Q: A tryptophan sits on a short helix beside a strand of this target, a CHAT domain-containing protein from Actinomycetes. How does the starting minibinder meet that site?

Target: MDAELAFLSACSTSRGGVDLPDEAVHLAPSFQLAGFTHVIGTLWTVSDRIARRLTEGFYAALREDADLGRPFDPALALHHPVRELREELLPAPHLWAAHVHIGP

Starting binder: QRIYLNLSDPGGDELLISIKHKDPDIRKKLAEAFVKAMAETPDIFKNPQRVVDEFLKENGLDPDDPDLDVKVATAKTPEEHAAAMEKIR

Structure prediction before any mutation:
């Protein structure tokens, strides 16, 4: 099973002078054709702070699962950082629910 | 291929949604509709199918679209979350 993961964030896109699309998740089919079975992406642009917290929490969750011998499950792992953001940003779901998983 | 959403009700219960459709643009747009509906209409947790029905109507799609599959589960605890995810896979 190819378990490669691509993380597509539309947050810090102006480095080098090129803006990335704010709905980077629509690139997921191209990445999946290239062998990335799992894609995490954004439905719209979020701030650098939100993107960093989501990314850090997501990979921390994956590392914890691996350390405990749990299956590699990016769809499941994503819930942890989303919940943490929600507790801080409860009235603004467009900020805390922007990241999604595309895959099996 | 499925797109997976992690939403919540105001009481903090997890609402897990997965969307399967052959057209990636339909998957993305319906996911956007769920997030927007949650922001505008907190009671989507009582009837998530309403979001699907309205989306299909607004986009001129067949209400019985055979390519669309939407699964929904709820979770109150971390242990329930894993089981809920399996229900929507």
């Amino acid at each position: 099973m190819d378990a490669e993961l691509a993380f597509l964030s539309a947050c810090s896109t102006s480095r080098g002078g090129v803006d990335l699309p704010d709905e980077a998740v629509h690139l997921a089919p191209s990445f999946q054709l290239a062998g990335f079975t799992h894609v995490i992406g954004t439905l719209w642009t979020v701030s650098d702070r939100i993107a960093r917290r989501l990314t850090e929490g997501f990979y921390a969750a994956l590392r914890e699962d691996a350390d405990l011998g749990r299956p590699f499950d990016p769809a499941l792992a994503l819930h942890h950082p989303v919940r943490e953001l929600r507790e801080e940003l409860l009235p603004a779901p467009h900020l805390w629910a922007a990241h999604v998983h595309i895959g099996p | 291929q499925r797109i997976y959403l992690n939403l919540s009700d105001p009481g903090g219960d997890e609402l897990l949604i997965s969307i399967k459709h052959k057209d990636p643009d339909i998957r993305k747009k319906l996911a956007e509709a769920f997030v927007k509906a949650m922001a505008e209409t907190p009671d989507i947790f009582k009837n998530p199918q309403r979001v699907v029905d309205e989306f299909l109507k607004e986009n001129g799609l067949d209400p019985d679209d055979p390519d669309l599959d939407v699964k929904v589960a709820t979770a109150k605890t971390p242990e329930e979350h894993a089981a809920a995810m399996e229900k929507i896979r």

A: Binder M38, on helix 1, rests against that tryptophan, W96. The binder's first strand pairs with the target's backbone at H101 and G103, and helix 4 covers target A75 and L76. All structures and binding effects here are computed, not measured.

Q: What do Q1K, R2Y and E86P do? Binder Q1 hydrogen-bonds to target Q32, R2 pairs with the backbone of target G103, and E86 lies near the like charge of target D73.

A: Predicted affinity is far lower, and no reliable pose emerges. Proline may disrupt helix 4, but the changes cannot be separated.

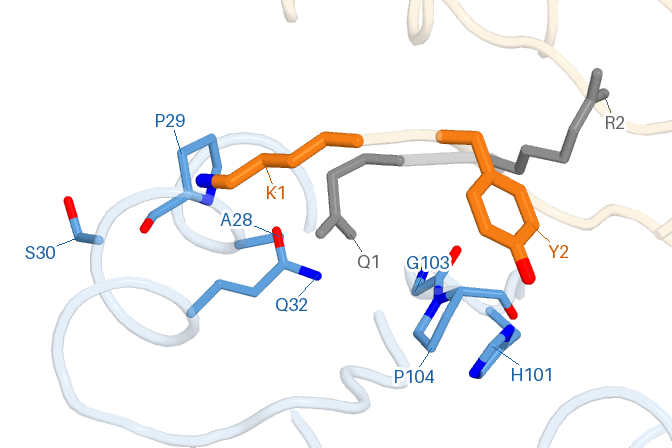
Q1K and R2Y are laid onto the earlier pose near target Q32 and G103, with old side chains gray, new ones orange and target residues blue. In every panel, a dashed line is a polar contact in that particular model; some don't hold up in repeat predictions, and the text doesn't count them.

Q: What about A31V with E86D? On helix 1, A31 touches target L43, while E86 neighbors target D73.

A: This variant scores far below the start, with no dependable placement. Since aspartate keeps the charge, crowding by valine seems the likelier cause.

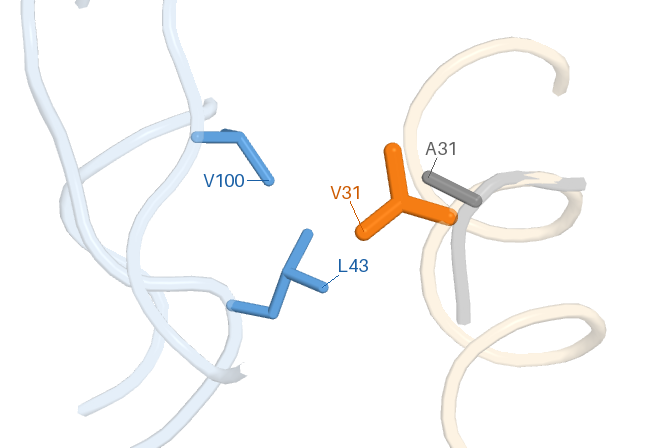
A31V is overlaid on the earlier pose beside target L43 and V100.

Q: And Q1T, V35L and A82Y? Q1 meets target Q32 and G103, V35 nestles among target W44, P93 and A97, and A82 touches target L76.

A: By the model, it is much less likely to bind. Its contacts are uncertain, though either leucine or tyrosine could overfill a close fit.

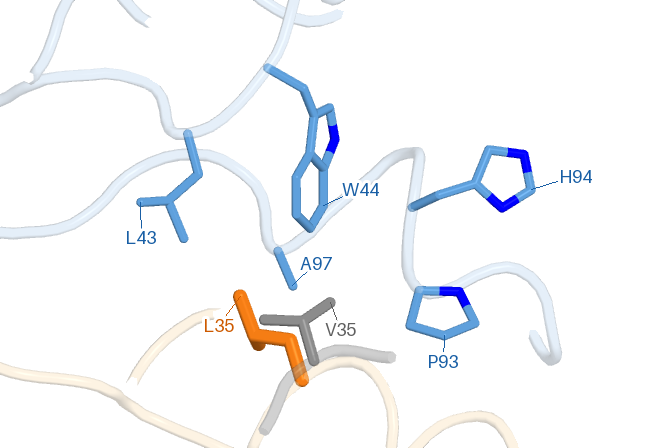
V35L is shown with target W44, P93 and A97.

Q: How does A39L fare alone, where helix 1 meets target P93?

A: It is predicted to be deleterious. Leucine still touches P93, but binder V35 loses target A97, suggesting that the extra bulk shifts the helix.

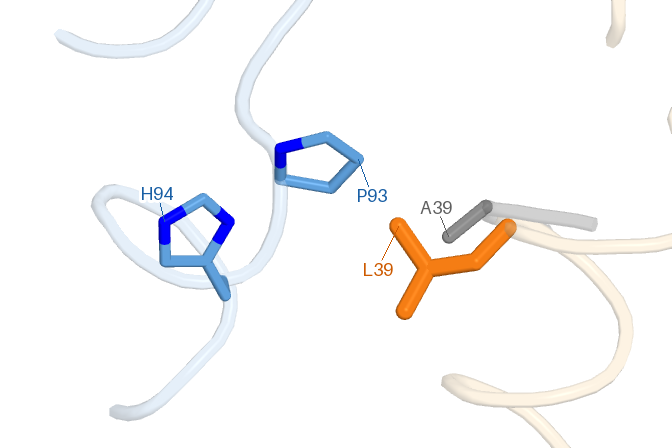
A39L appears beside target P93 and H94.

Q: Suppose P24V, V35L and A39V come together on helix 1. P24 lies against target P29, and the other two share target P93.

A: They are predicted to destabilize the complex greatly, leaving its geometry unresolved. V35L recurs in a large loss, which casts suspicion on it without isolating it.

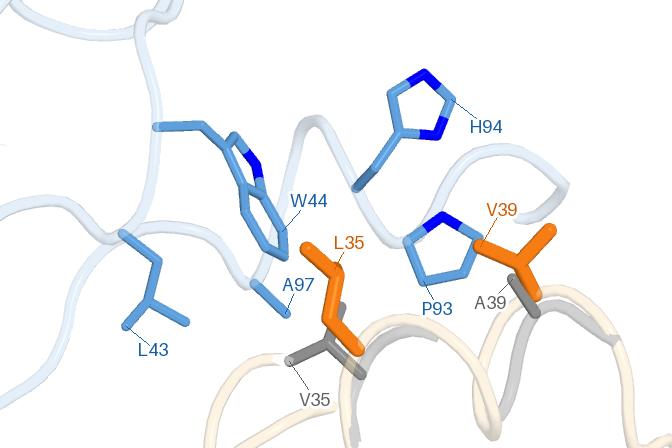
V35L and A39V are superimposed on the earlier pose near target W44 and P93.

Q: What happens with S8I, where the first strand touches target R86?

A: Predicted affinity is higher, and this becomes the working design. Isoleucine keeps R86 and reaches target R83 and W96, probably burying nonpolar surface against the ring and the arginines' carbon chains.

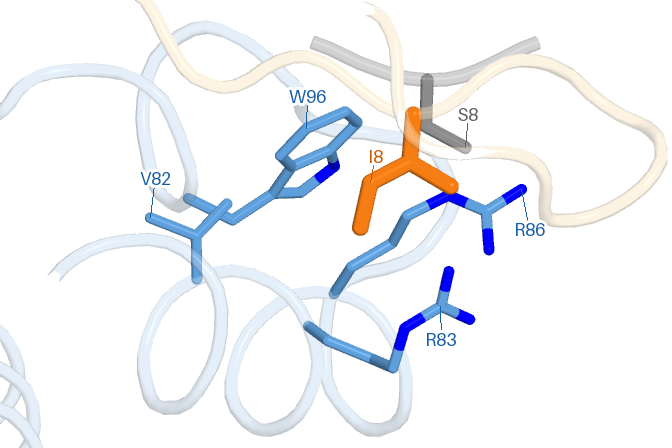
S8I is shown among target V82, R83, R86 and W96.

Q: On that background, what of L16F, K28I and H81E? L16, on strand 2, has no stable partner. K28 now touches target V25 and H26, while H81 on helix 4 touches target L76 and hydrogen-bonds to target H79.

A: The variant scores above the working design, so all three are kept. F16 lies against target L76 and H79, I28 retains the lysine's partners, and E81 forms a salt bridge with target R83. Binder N6 gains a hydrogen bond to target H79 and K36 reaches target W44, although I8 loses target W96. Added packing and charge pairing may both contribute.

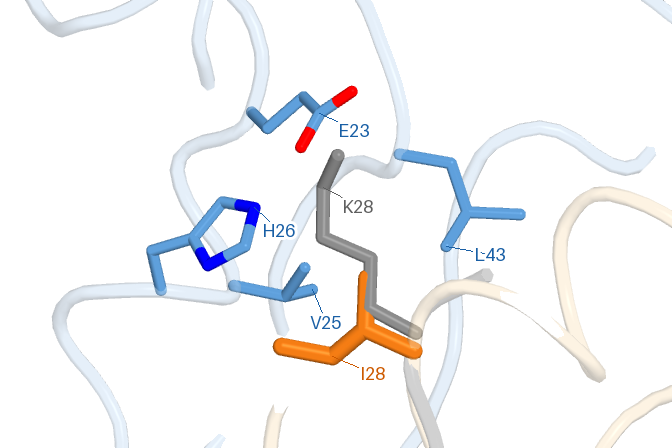
K28I appears with target E23, V25, H26 and L43.

Q: What about E14N and E32R? On strand 2, E14 hydrogen-bonds to target H79 and pairs with target R83. On helix 1, E32 touches target L43 and W44, close to the target's acidic E23.

A: Together they are predicted to stabilize the complex, and both join the working design. R32 keeps the packing, forms a salt bridge with E23 and hydrogen-bonds to the L43 backbone, while N14 simply touches H79. Binder L7 and V35 pick up target W96 and P93, as binder F16 and K36 release target L76 and W44. Turning repulsion into attraction is a plausible reason, though E32R is not tested alone.

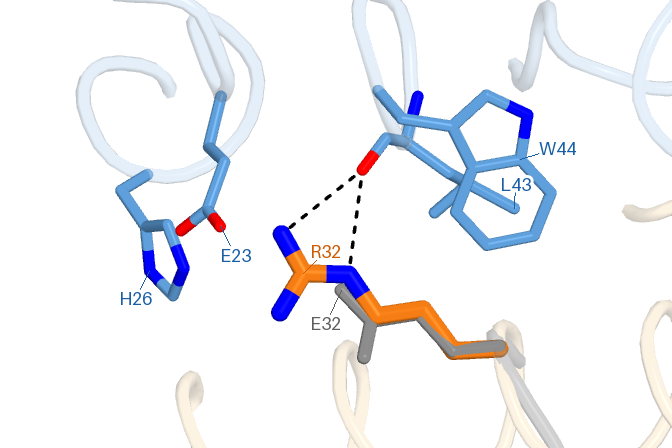
E32R is drawn with target E23, L43 and W44.

Q: How about Y4T? This first-strand tyrosine touches target A75, H101 and P104, hydrogen-bonding to the backbones of the latter two.

A: It is predicted to be neutral, so Y4 stays. Threonine loses P104 but keeps A75 and the backbone bond to H101, suggesting that strand pairing matters more than the ring.

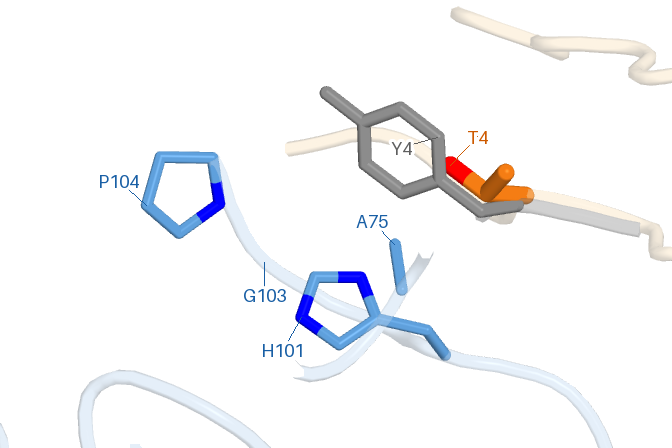
Y4T is shown beside target A75, H101 and P104.

Q: And Q1R with P24M? Q1 hydrogen-bonds to target Q32 and G103, and P24 rests on target P29.

A: Predicted affinity is about the same, and neither is kept. Arginine preserves the Q32 bond, while methionine touches P29 and adds target I102 without evident benefit.

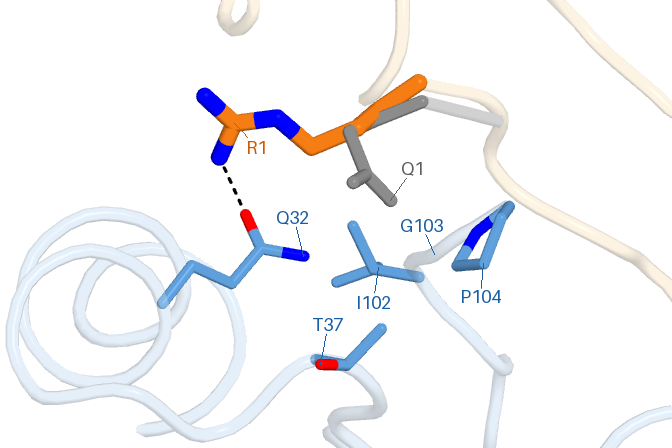
Q1R appears near target Q32, I102 and G103.

Q: What does P10E do, in a loop with no lasting target contact?

A: It scores about level with the working design, which stands. E10 finds no partner either. Target R83 gains hydrogen bonds from binder G12 and N14 but loses its salt bridge to binder E81, so these and other shifts may cancel.

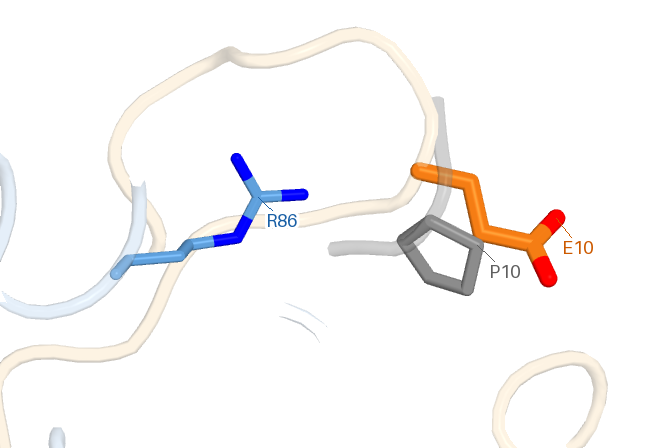
P10E is drawn with target R86.

Q: What about L7M, where the first strand leans on target W96?

A: That single change is predicted to be strongly deleterious, and the binder cannot be placed reliably. Branched leucine may provide a fit, against the target or within the binder, that the longer methionine cannot.

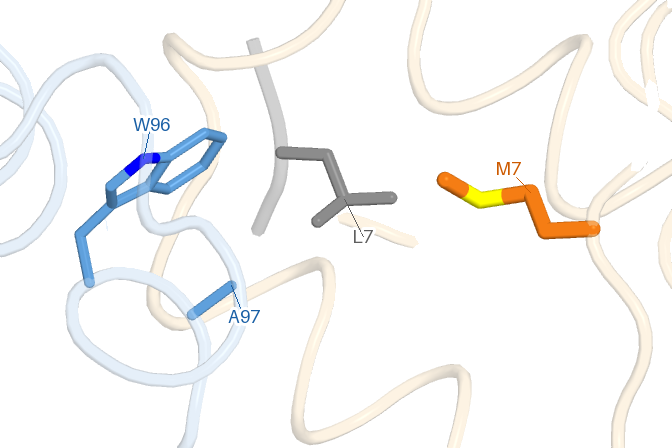
L7M is laid onto the earlier pose beside target W96 and A97.

Q: How do Q1S and A31F fare? They alter the contacts with target Q32 and G103, and with target L43.

A: Predicted affinity is much lower, with no trustworthy pose. As with valine, a larger residue at binder position 31 may not fit, although Q1S could contribute.

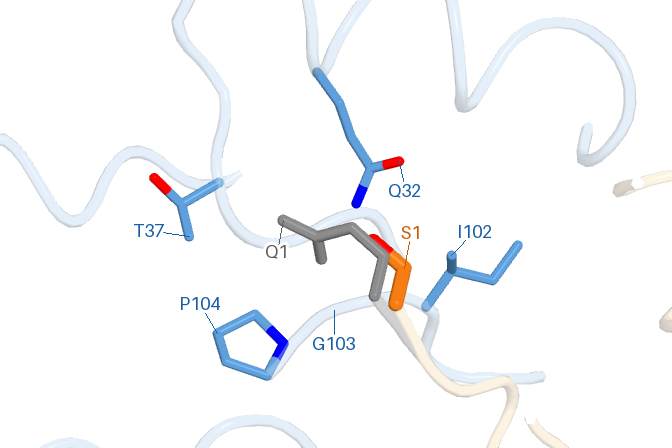
Q1S is shown near target Q32 and G103.

Q: What if Q1R, beside target Q32 and G103, comes with D25S? On helix 1, D25 only grazes target H26.

A: The model finds it about as likely to bind, and neither is adopted. R1 touches Q32 without the glutamine's hydrogen bonds, so those seem dispensable. S25 makes no persistent contact.

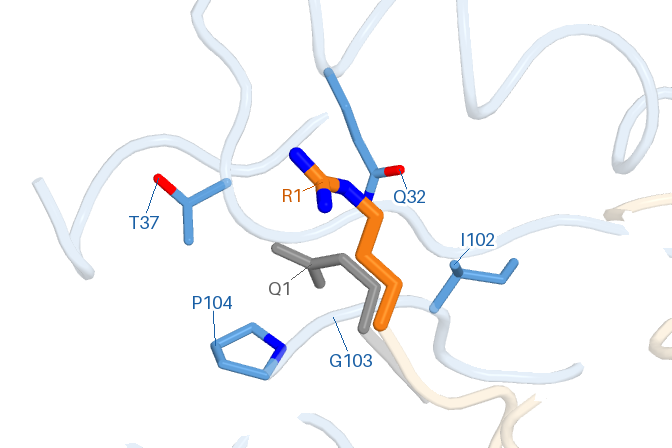
Q1R is drawn with target Q32, T37 and G103.

Q: And A33K, at a helix 1 position with no regular target partner?

A: The prediction is neutral, so alanine stays. Lysine also remains off the interface, which probably explains it.

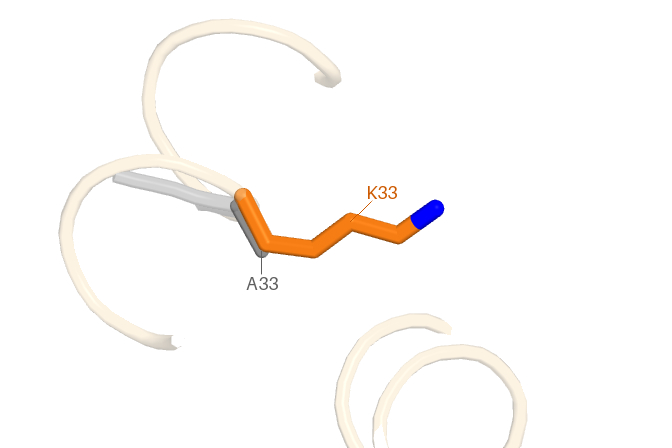
A33K is shown with no target residue close enough to draw.

Q: What of D23S, in a binder loop that does not engage the target?

A: It scores about the same and is not carried forward. Serine likewise finds nothing to hold.

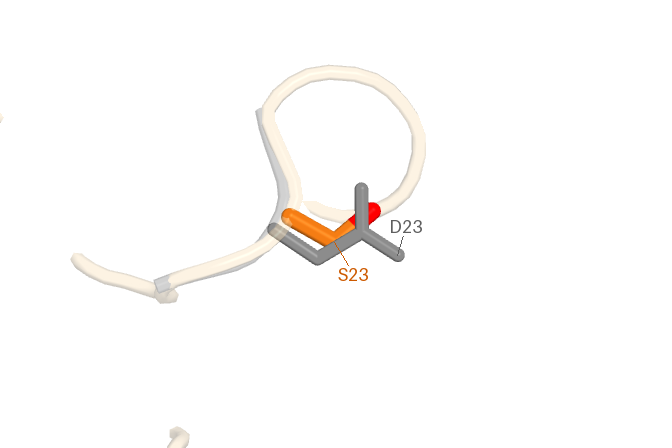
D23S appears without any nearby target residue.

Q: How does D25A fare, given the aspartate's faint contact with target H26?

A: Predicted affinity is essentially unchanged, and D25 remains. Alanine has no consistent contact, suggesting that this position contributes little.

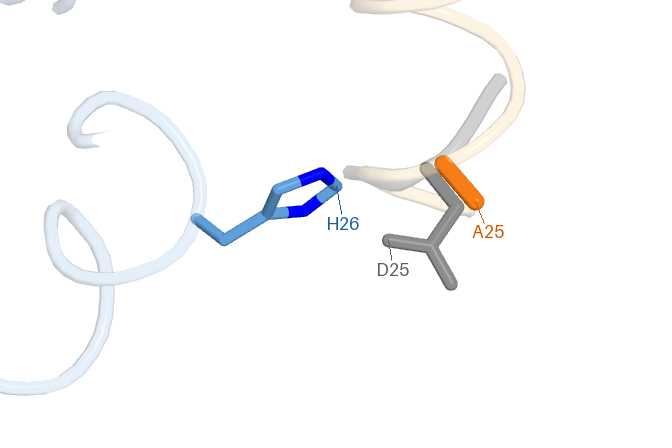
D25A is shown with target H26.

Q: Which design is best overall?

A: The working design carrying S8I, E14N, L16F, K28I, E32R and H81E. It scores far above the start, with a confidently predicted interface.

Final binder: QRIYLNLIDPGGDNLFISIKHKDPDIRIKLARAFVKAMAETPDIFKNPQRVVDEFLKENGLDPDDPDLDVKVATAKTPEEEAAAMEKIR

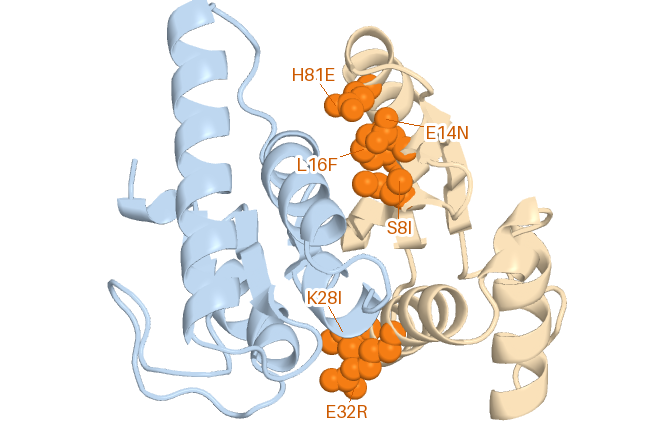
The final complex shows the target in pale blue, the binder in pale orange and the changed side chains as orange spheres.

Q: What does this target want from a binder?

A: The predictions favor a strand whose positions 2 and 4 pair with the backbone of target G103 and H101, followed by branched nonpolar L7 and I8 against target W96. On helix 1, they favor compact A31, V35 and A39 against target L43, W44 and P93.

With support only from combined changes, they also favor aromatic F16 by target H79, nonpolar I28 by target V25, positive R32 facing target E23, and negative E81 facing target R83.

They disfavor methionine at binder position 7, leucine at 39 and probably extra bulk at 31 and 35. The peripheral changes at 10, 23, 25 and 33 offer no predicted gain.